Mutational series of a nanobody designed against a Flavobacterium restriction endonuclease

The starting design was a nanobody (VHH) that could not be placed reliably on its target, a restriction endonuclease from Flavobacterium. All structures and outcomes described here were predicted by computation, and none was tested experimentally.

Target sequence: MKSNIQAHLPKQIIVETSSENLYIVDYKKINGGDVEVLEDEPDVNYVHLKNAEGVCVCFTGFKDNALEIEAGFYSQQCECVVFPESCIETDWVLFIECKYSKDLKTASDVKNGYPKKMIDQVVESVKYFRGREIIGSNKRVNGILAIPTLMEEFSAFMFSPDLFLEILLQHKVKIRATNSAIIKSEKRITI

Starting nanobody: QVQLQESGGGLVQAGGSLRLSCAASGSKDNIFRMGWYRQAPGKQREFVAISRSEREYYAGSVKGRFTISRDNAKNTVYLQMNSLEPEDTAVYYCNVEIRGKKYWGQGTQVTVSA

Predicted starting complex, target first:
Amino acid sequence: MKSNIQAHLPKQIIVETSSENLYIVDYKKINGGDVEVLEDEPDVNYVHLKNAEGVCVCFTGFKDNALEIEAGFYSQQCECVVFPESCIETDWVLFIECKYSKDLKTASDVKNGYPKKMIDQVVESVKYFRGREIIGSNKRVNGILAIPTLMEEFSAFMFSPDLFLEILLQHKVKIRATNSAIIKSEKRITI
Amino acid sequence: QVQLQESGGGLVQAGGSLRLSCAASGSKDNIFRMGWYRQAPGKQREFVAISRSEREYYAGSVKGRFTISRDNAKNTVYLQMNSLEPEDTAVYYCNVEIRGKKYWGQGTQVTVSA
Repeated sequence: MKSNIQAHLPKQIIVETSSENLYIVDYKKINGGDVEVLEDEPDVNYVHLKNAEGVCVCFTGFKDNALEIEAGFYSQQCECVVFPESCIETDWVLFIECKYSKDLKTASDVKNGYPKKMIDQVVESVKYFRGREIIGSNKRVNGILAIPTLMEEFSAFMFSPDLFLEILLQHKVKIRATNSAIIKSEKRITI
Repeated sequence: QVQLQESGGGLVQAGGSLRLSCAASGSKDNIFRMGWYRQAPGKQREFVAISRSEREYYAGSVKGRFTISRDNAKNTVYLQMNSLEPEDTAVYYCNVEIRGKKYWGQGTQVTVSA
């Protein structure tokens, strides 16, 4: 996976870390910066990856227009991908989309398409990675839809379990709406 | 071996229509994208349209006149060209991307007479 990212997406930077706590921040939404992984708890809202076992993982954050289809044409994209440094086919892969909405009303705004847009950004990123063989065409992967500025209750308000089951069956993406995950090993991640 | 078979080119009067088709065979792998490019005499090859993940993308010069469509069961892409202009005269090439490799058809001539 790591070498395939470097071959197909040569502008992507891959960060390796084994910290027991990983804090993912989309600074594009805050100050126009990058999507980052931090080892110390930041003063801003974040997605939390709990890594008590110290699994060595790779992180790559997407800048705008990272997933090029053709010159000047881009796939929809999530914010980042996380995967074990071992890069074995049976290892988990996690795609993360996040939004920094100030309240549940804004996050649920159908006019902005937030619930569907977040799902599409994960699913289209996975399809891109499969279509370029960065991951296997039949590999099941994990997706997080995060709103770090809101309490976890946003998941029940914005998304249905039936929709997540449909996505799993159609796209082999296990999606959850949450601001955290637990890394248990190279083979297991709880979302 | 990936093979591309193009058809549908020819001579047409300005304002007319043509439909190009391109069938891809010889691979069971997922096709990342299928599309069309064109090259007029003395000019560089230029993008026309691509189909990927049930989305269509068009060059500005053909948007609203050309329609790309795809039959996934047959691995075939079509280009419906309406309101043709003399400036559309070119060799039209089918292009597919499979496993990070790009494959090109031999081209089909489209000539639009005034």

Residues were numbered sequentially along each chain, not by an antibody scheme. Each nanobody mutant was compared with the reference, meaning the best design up to that point.

R99H replaced a CDR3 arginine whose contacts were undefined in the starting design. The predicted consequence for complex formation was a loss, and R99 was retained. The mutant also lacked a reliable pose, leaving no structural explanation.

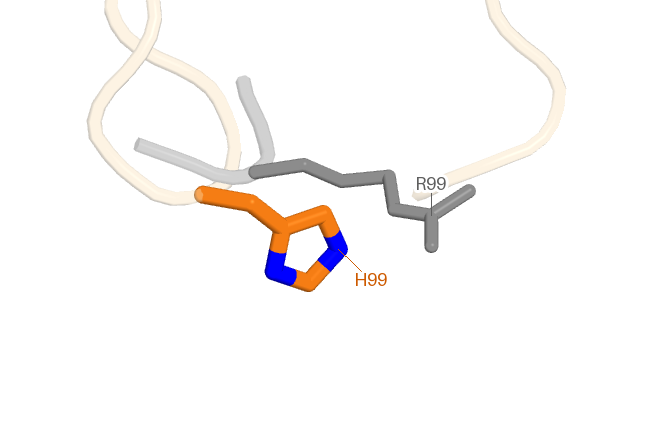
R99H with the old binder laid onto the new pose and no target residue near enough to draw; close-ups show old side chains in gray, new ones in orange and target residues in blue. Here and below, any dashes link polar atoms that lie close in one sampled model; only those that persist from model to model count as bonds in the text.

R52W changed a CDR2 arginine, likewise without assignable contacts. For this variant, modelled binding probably improved, and it became the reference. A defined pose emerged, with W52 against target I69, S75, E124 and Y128. The broad indole plausibly anchored this partly nonpolar patch better than a flexible, charged chain.

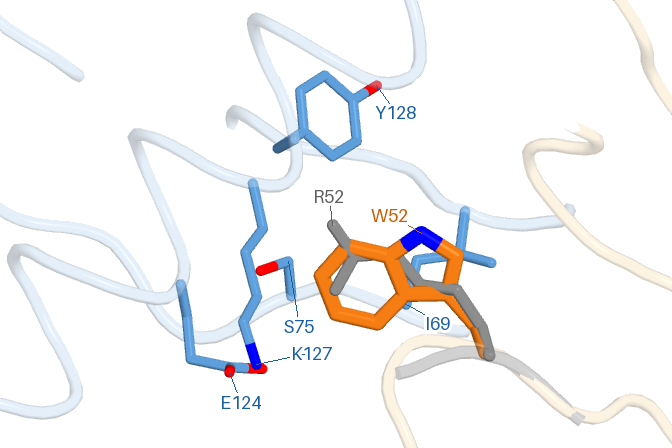
R52W with target I69, S75, E124, K127 and Y128.

N30D altered a CDR1 asparagine that grazed target S137. The result read as no real difference in predicted affinity, and N30 stayed. D30 had no persistent partner, and binder R33 lost a hydrogen bond to the backbone of target I69, suggesting that neither lost contact mattered much.

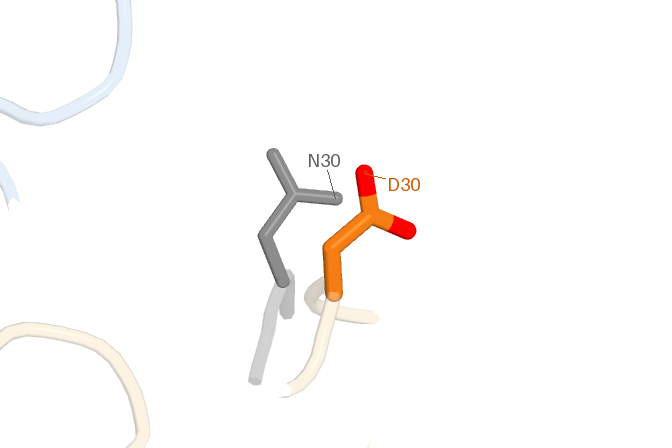
N30D with the old binder laid onto the new pose and no target residue near enough to draw.

K28I replaced a CDR1 lysine that made no stable target contact. The computed effect on complex formation was a gain, and the mutation was carried forward. I28 made no stable contact either, but binder N30 now hydrogen-bonded to the backbone of target R130, while binder W52 and R55 met target K127 and E124, respectively. The benefit may have come indirectly, through loop positioning.

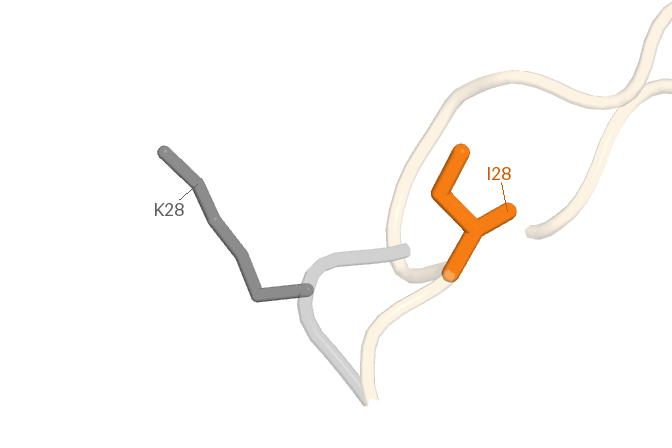
K28I with the old binder laid onto the new pose and no target residue near enough to draw.

R33L removed a CDR1 arginine that formed a salt bridge with target E70 but lay near the positively charged target R132. Modelled binding probably persisted unchanged, and the reference stood. L33 only brushed target I69. Relief of the repulsion may have offset the lost salt bridge.

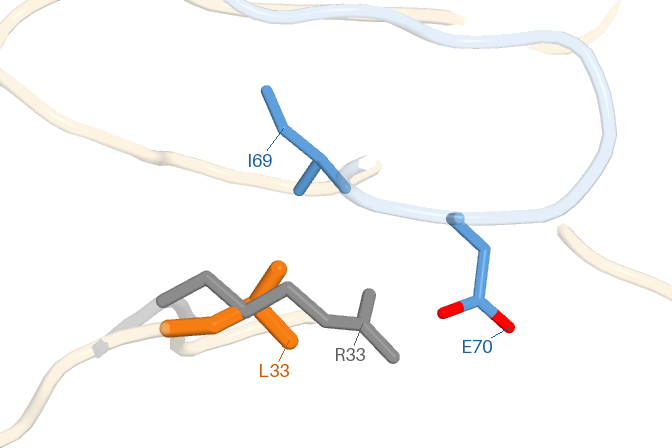
R33L with target I69 and E70.

R33Y replaced the same arginine near target E70 and R132. This read as a probable gain in predicted affinity, and Y33 was adopted. The tyrosine rested against target E70, and binder F47 gained contact with target A71. Like leucine, tyrosine removed the repulsion, but its ring apparently added packing that leucine could not supply.

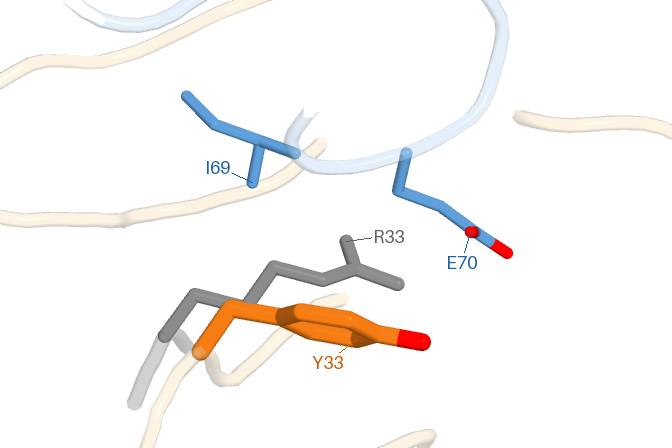
R33Y with target I69 and E70.

F32Y added a hydroxyl to a CDR1 ring lying against target I69, Y128, G131 and R132. The predicted consequence for complex formation was a loss, so F32 remained. Y32 contacted target K127 and G131. Binder S53 and G100 gained hydrogen bonds, but binder Y33, F47 and W52 lost packing with target E70, A71 and E124, respectively. The hydroxyl probably suited the site poorly, displacing the ring and its neighbours.

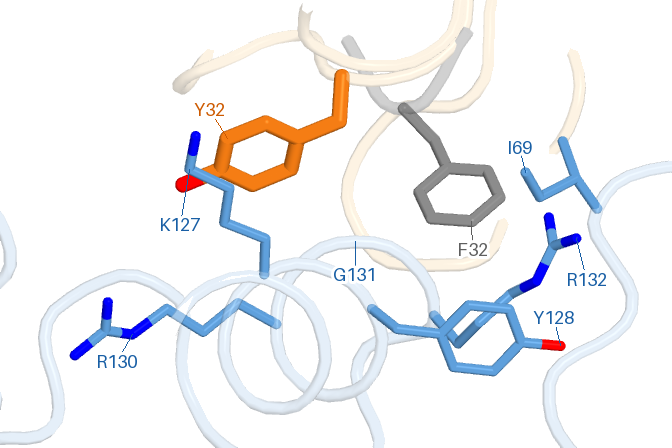
F32Y with target I69, K127, Y128, R130, G131 and R132.

N30Y and Y57F were introduced together. N30 had hydrogen-bonded to the backbone of target R130, and Y57, in CDR2, had lain against target I69 and F73. For the double mutant, modelled binding probably improved, and both mutations entered the reference. Y30 rested on target G131, F57 kept the tyrosine's partners, and target K127 exchanged its contact with binder W52 for a hydrogen bond to binder S53. Either a ring covering the glycine or a less polar position 57 could have helped, but their effects were not separated.

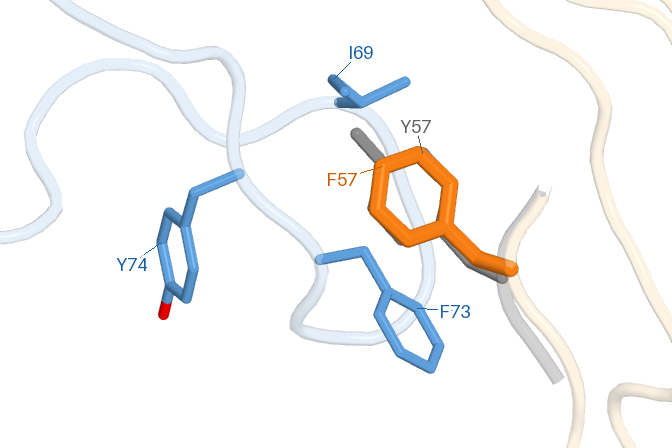
Y57F with target I69, F73 and Y74.

F32W and F57L changed two phenylalanines, the first contacting target I69, Y128, G131 and R132, the second target I69 and F73. The pair read as a large loss in predicted affinity and was dropped. W32 kept the same partners, but L57 reached only target F73. Despite new hydrogen bonds elsewhere, binder Y30, Y33 and F47 lost packing, and binder K102 approached the like-charged target R132. Extra bulk at 32, lost ring surface at 57, or both may have disturbed the fit.

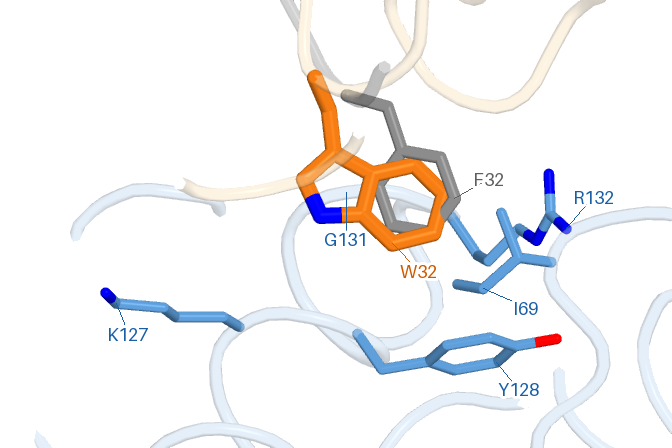
F32W with target I69, K127, Y128, G131 and R132.

F57L was next paired with E97P. F57 had touched target I69 and F73, while E97, in CDR3, had formed a salt bridge with target R132. The computed effect on complex formation was a large loss, and neither mutation was kept. The nanobody could no longer be placed reliably. Proline removed the charge and may have distorted CDR3, although its share could not be distinguished from that of L57.

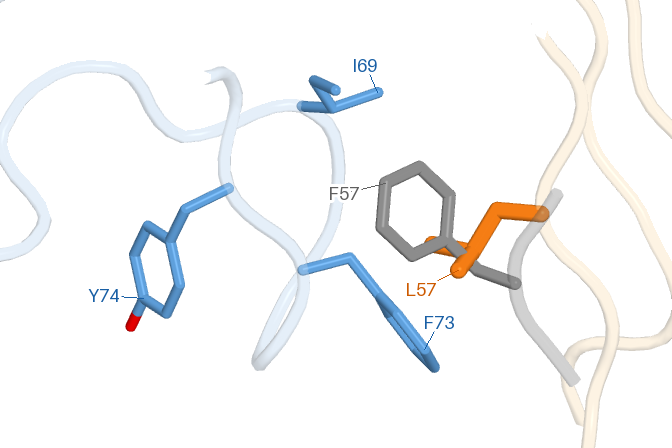
F57L with target I69, F73 and Y74.

F57Y and K102R altered the ring on target I69 and F73 and a CDR3 lysine salt-bridged to target E70. For this variant, modelled binding deteriorated sharply, and the reference stood. Both positions kept their partners, Y57 added a hydrogen bond to the backbone of target Y74, and binder R55 gained contacts with target Q76 and D120. However, binder Y33 and F47 came away from target E70 and A71. That lost packing may have contributed, but the contacts did not explain so large a decline or assign it to one mutation.

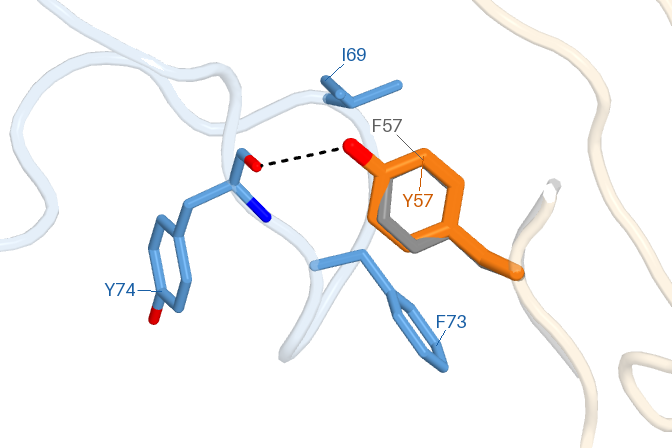
F57Y with target I69, F73 and Y74.

S53Y enlarged a CDR2 serine that hydrogen-bonded to target K127. It read as a large loss in predicted affinity and was not retained. Y53 lay against target K127 and bonded to the backbones of target K127 and G131, and binder Y33, F47 and E54 also gained contacts. Yet binder F32 left target I69 and Y128, and binder Y30 left target G131. The bulky ring probably made its contacts at the expense of more valuable CDR1 packing.

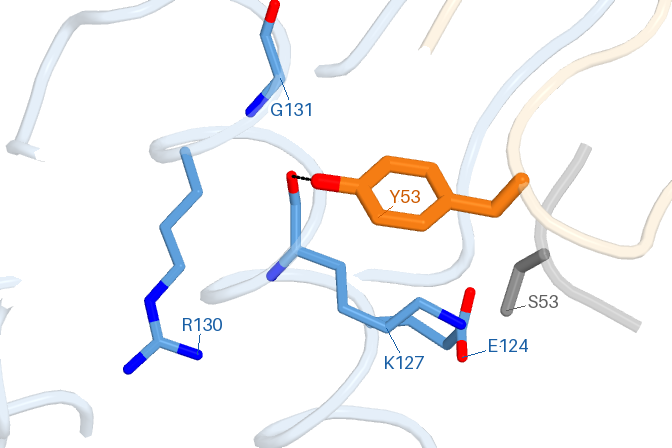
S53Y with target E124, K127, R130 and G131.

Y58W changed a CDR2 tyrosine in marginal contact with target F73. No difference in complex formation was predicted, and Y58 stayed. W58 was just as peripheral, so its larger ring apparently went unused.

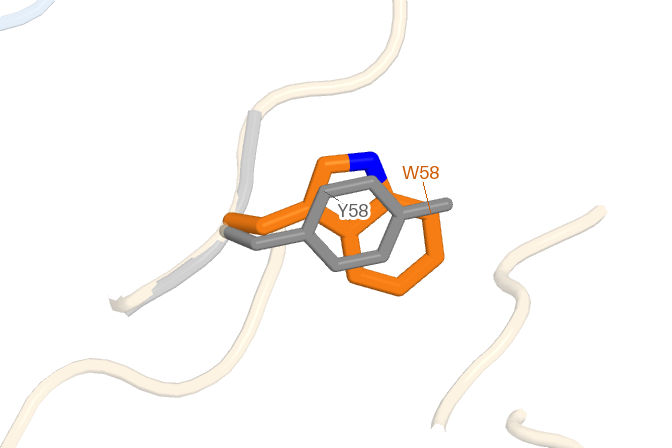
Y58W, with no target residue near enough to draw.

Y58L replaced the same tyrosine beside target F73 with an aliphatic residue. Modelled binding probably remained as it was, and the reference was kept. L58 also only grazed target F73, consistent with a tolerant position at the interface edge.

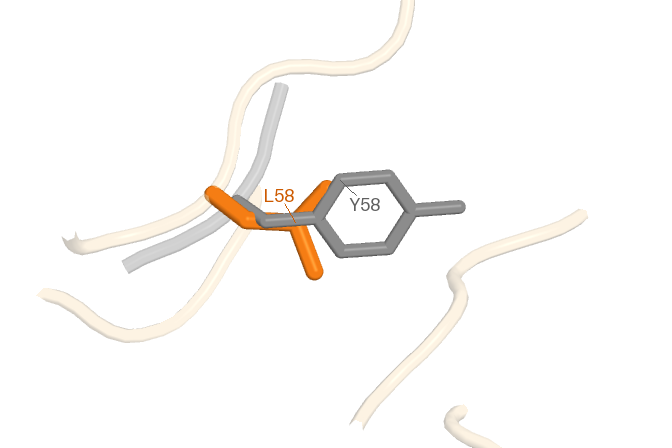
Y58L, with no target residue near enough to draw.

I50V and S53Q were combined in CDR2, where I50 had lightly touched target I69 and E70 and S53 had bonded to target K127. The pair read as no real difference in predicted affinity and was not adopted. V50 brushed target E70, Q53 lay against target K127, and binder Y33 gained a hydrogen bond to target E70. Flexible glutamine may have fitted where tyrosine could not, though the two mutations might also have offset each other.

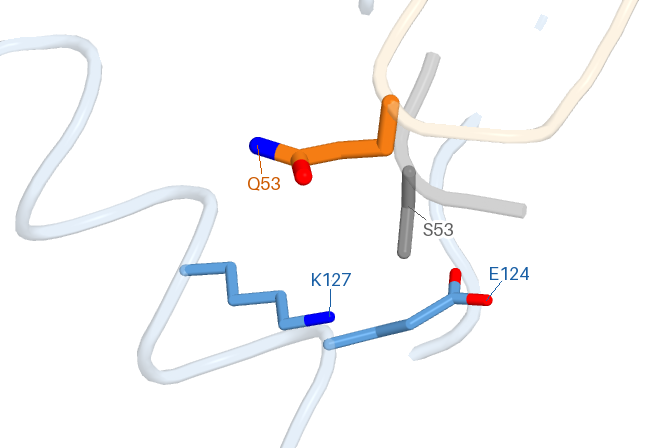
S53Q with target E124 and K127.

W52A removed the indole that contacted target I69, S75, E124 and Y128. The predicted consequence for complex formation was a large loss, and W52 was retained. A52 reached only target I69, binder S53 switched its hydrogen bond from target K127 to E124, and binder R55 lost its salt bridge to target E124. This supported an anchoring role for the tryptophan.

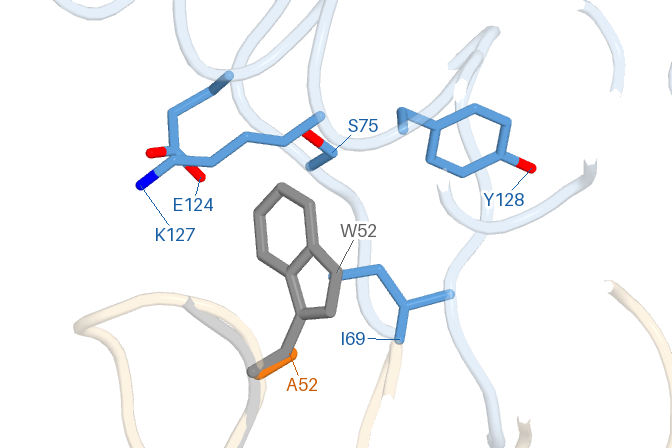
W52A with target I69, S75, E124, K127 and Y128.

The best design carried K28I, N30Y, R33Y, R52W and Y57F. It ranked far above the start in predicted binding, and its interface was modelled with moderate confidence.

Final nanobody: QVQLQESGGGLVQAGGSLRLSCAASGSIDYIFYMGWYRQAPGKQREFVAISWSEREFYAGSVKGRFTISRDNAKNTVYLQMNSLEPEDTAVYYCNVEIRGKKYWGQGTQVTVSA

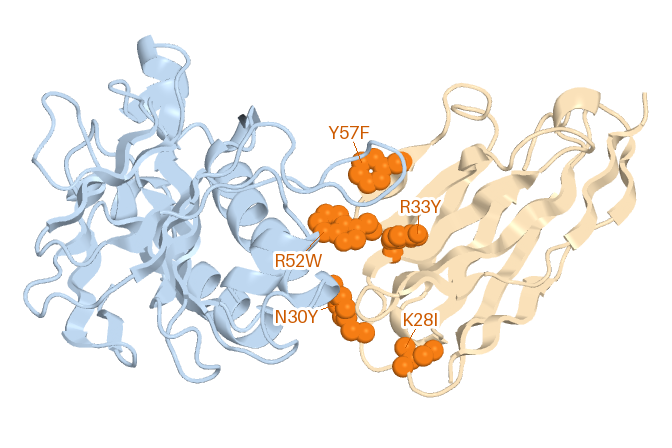
The final complex, with the target in pale blue, the binder in pale orange and side chains differing from the start as orange spheres.

Overall, the predictions favored aromatic side chains spread across the target's I69–S75 loop region and its helical residues from E124 to R132. At the centre, the binder needed a large ring at 52 and did best with phenylalanine at 32, both against target I69 and Y128. Binder Y33 extended this surface, as did Y30, F47 and F57, although those three were not assessed alone. Polar contacts surrounded it: binder Y37 and K102 with target E70, binder S53 with target K127, binder R55 with target E124, and binder E97 with target R132. Isoleucine was preferred to lysine at binder position 28, while position 58 tolerated both substitutions. The predictions disfavored a hydroxyl on the ring at 32, alanine or arginine at 52, a bulky ring at 53, and every double mutant that replaced F57. Added hydrogen bonds repeatedly failed to rescue predicted binding when several aromatic contacts were lost.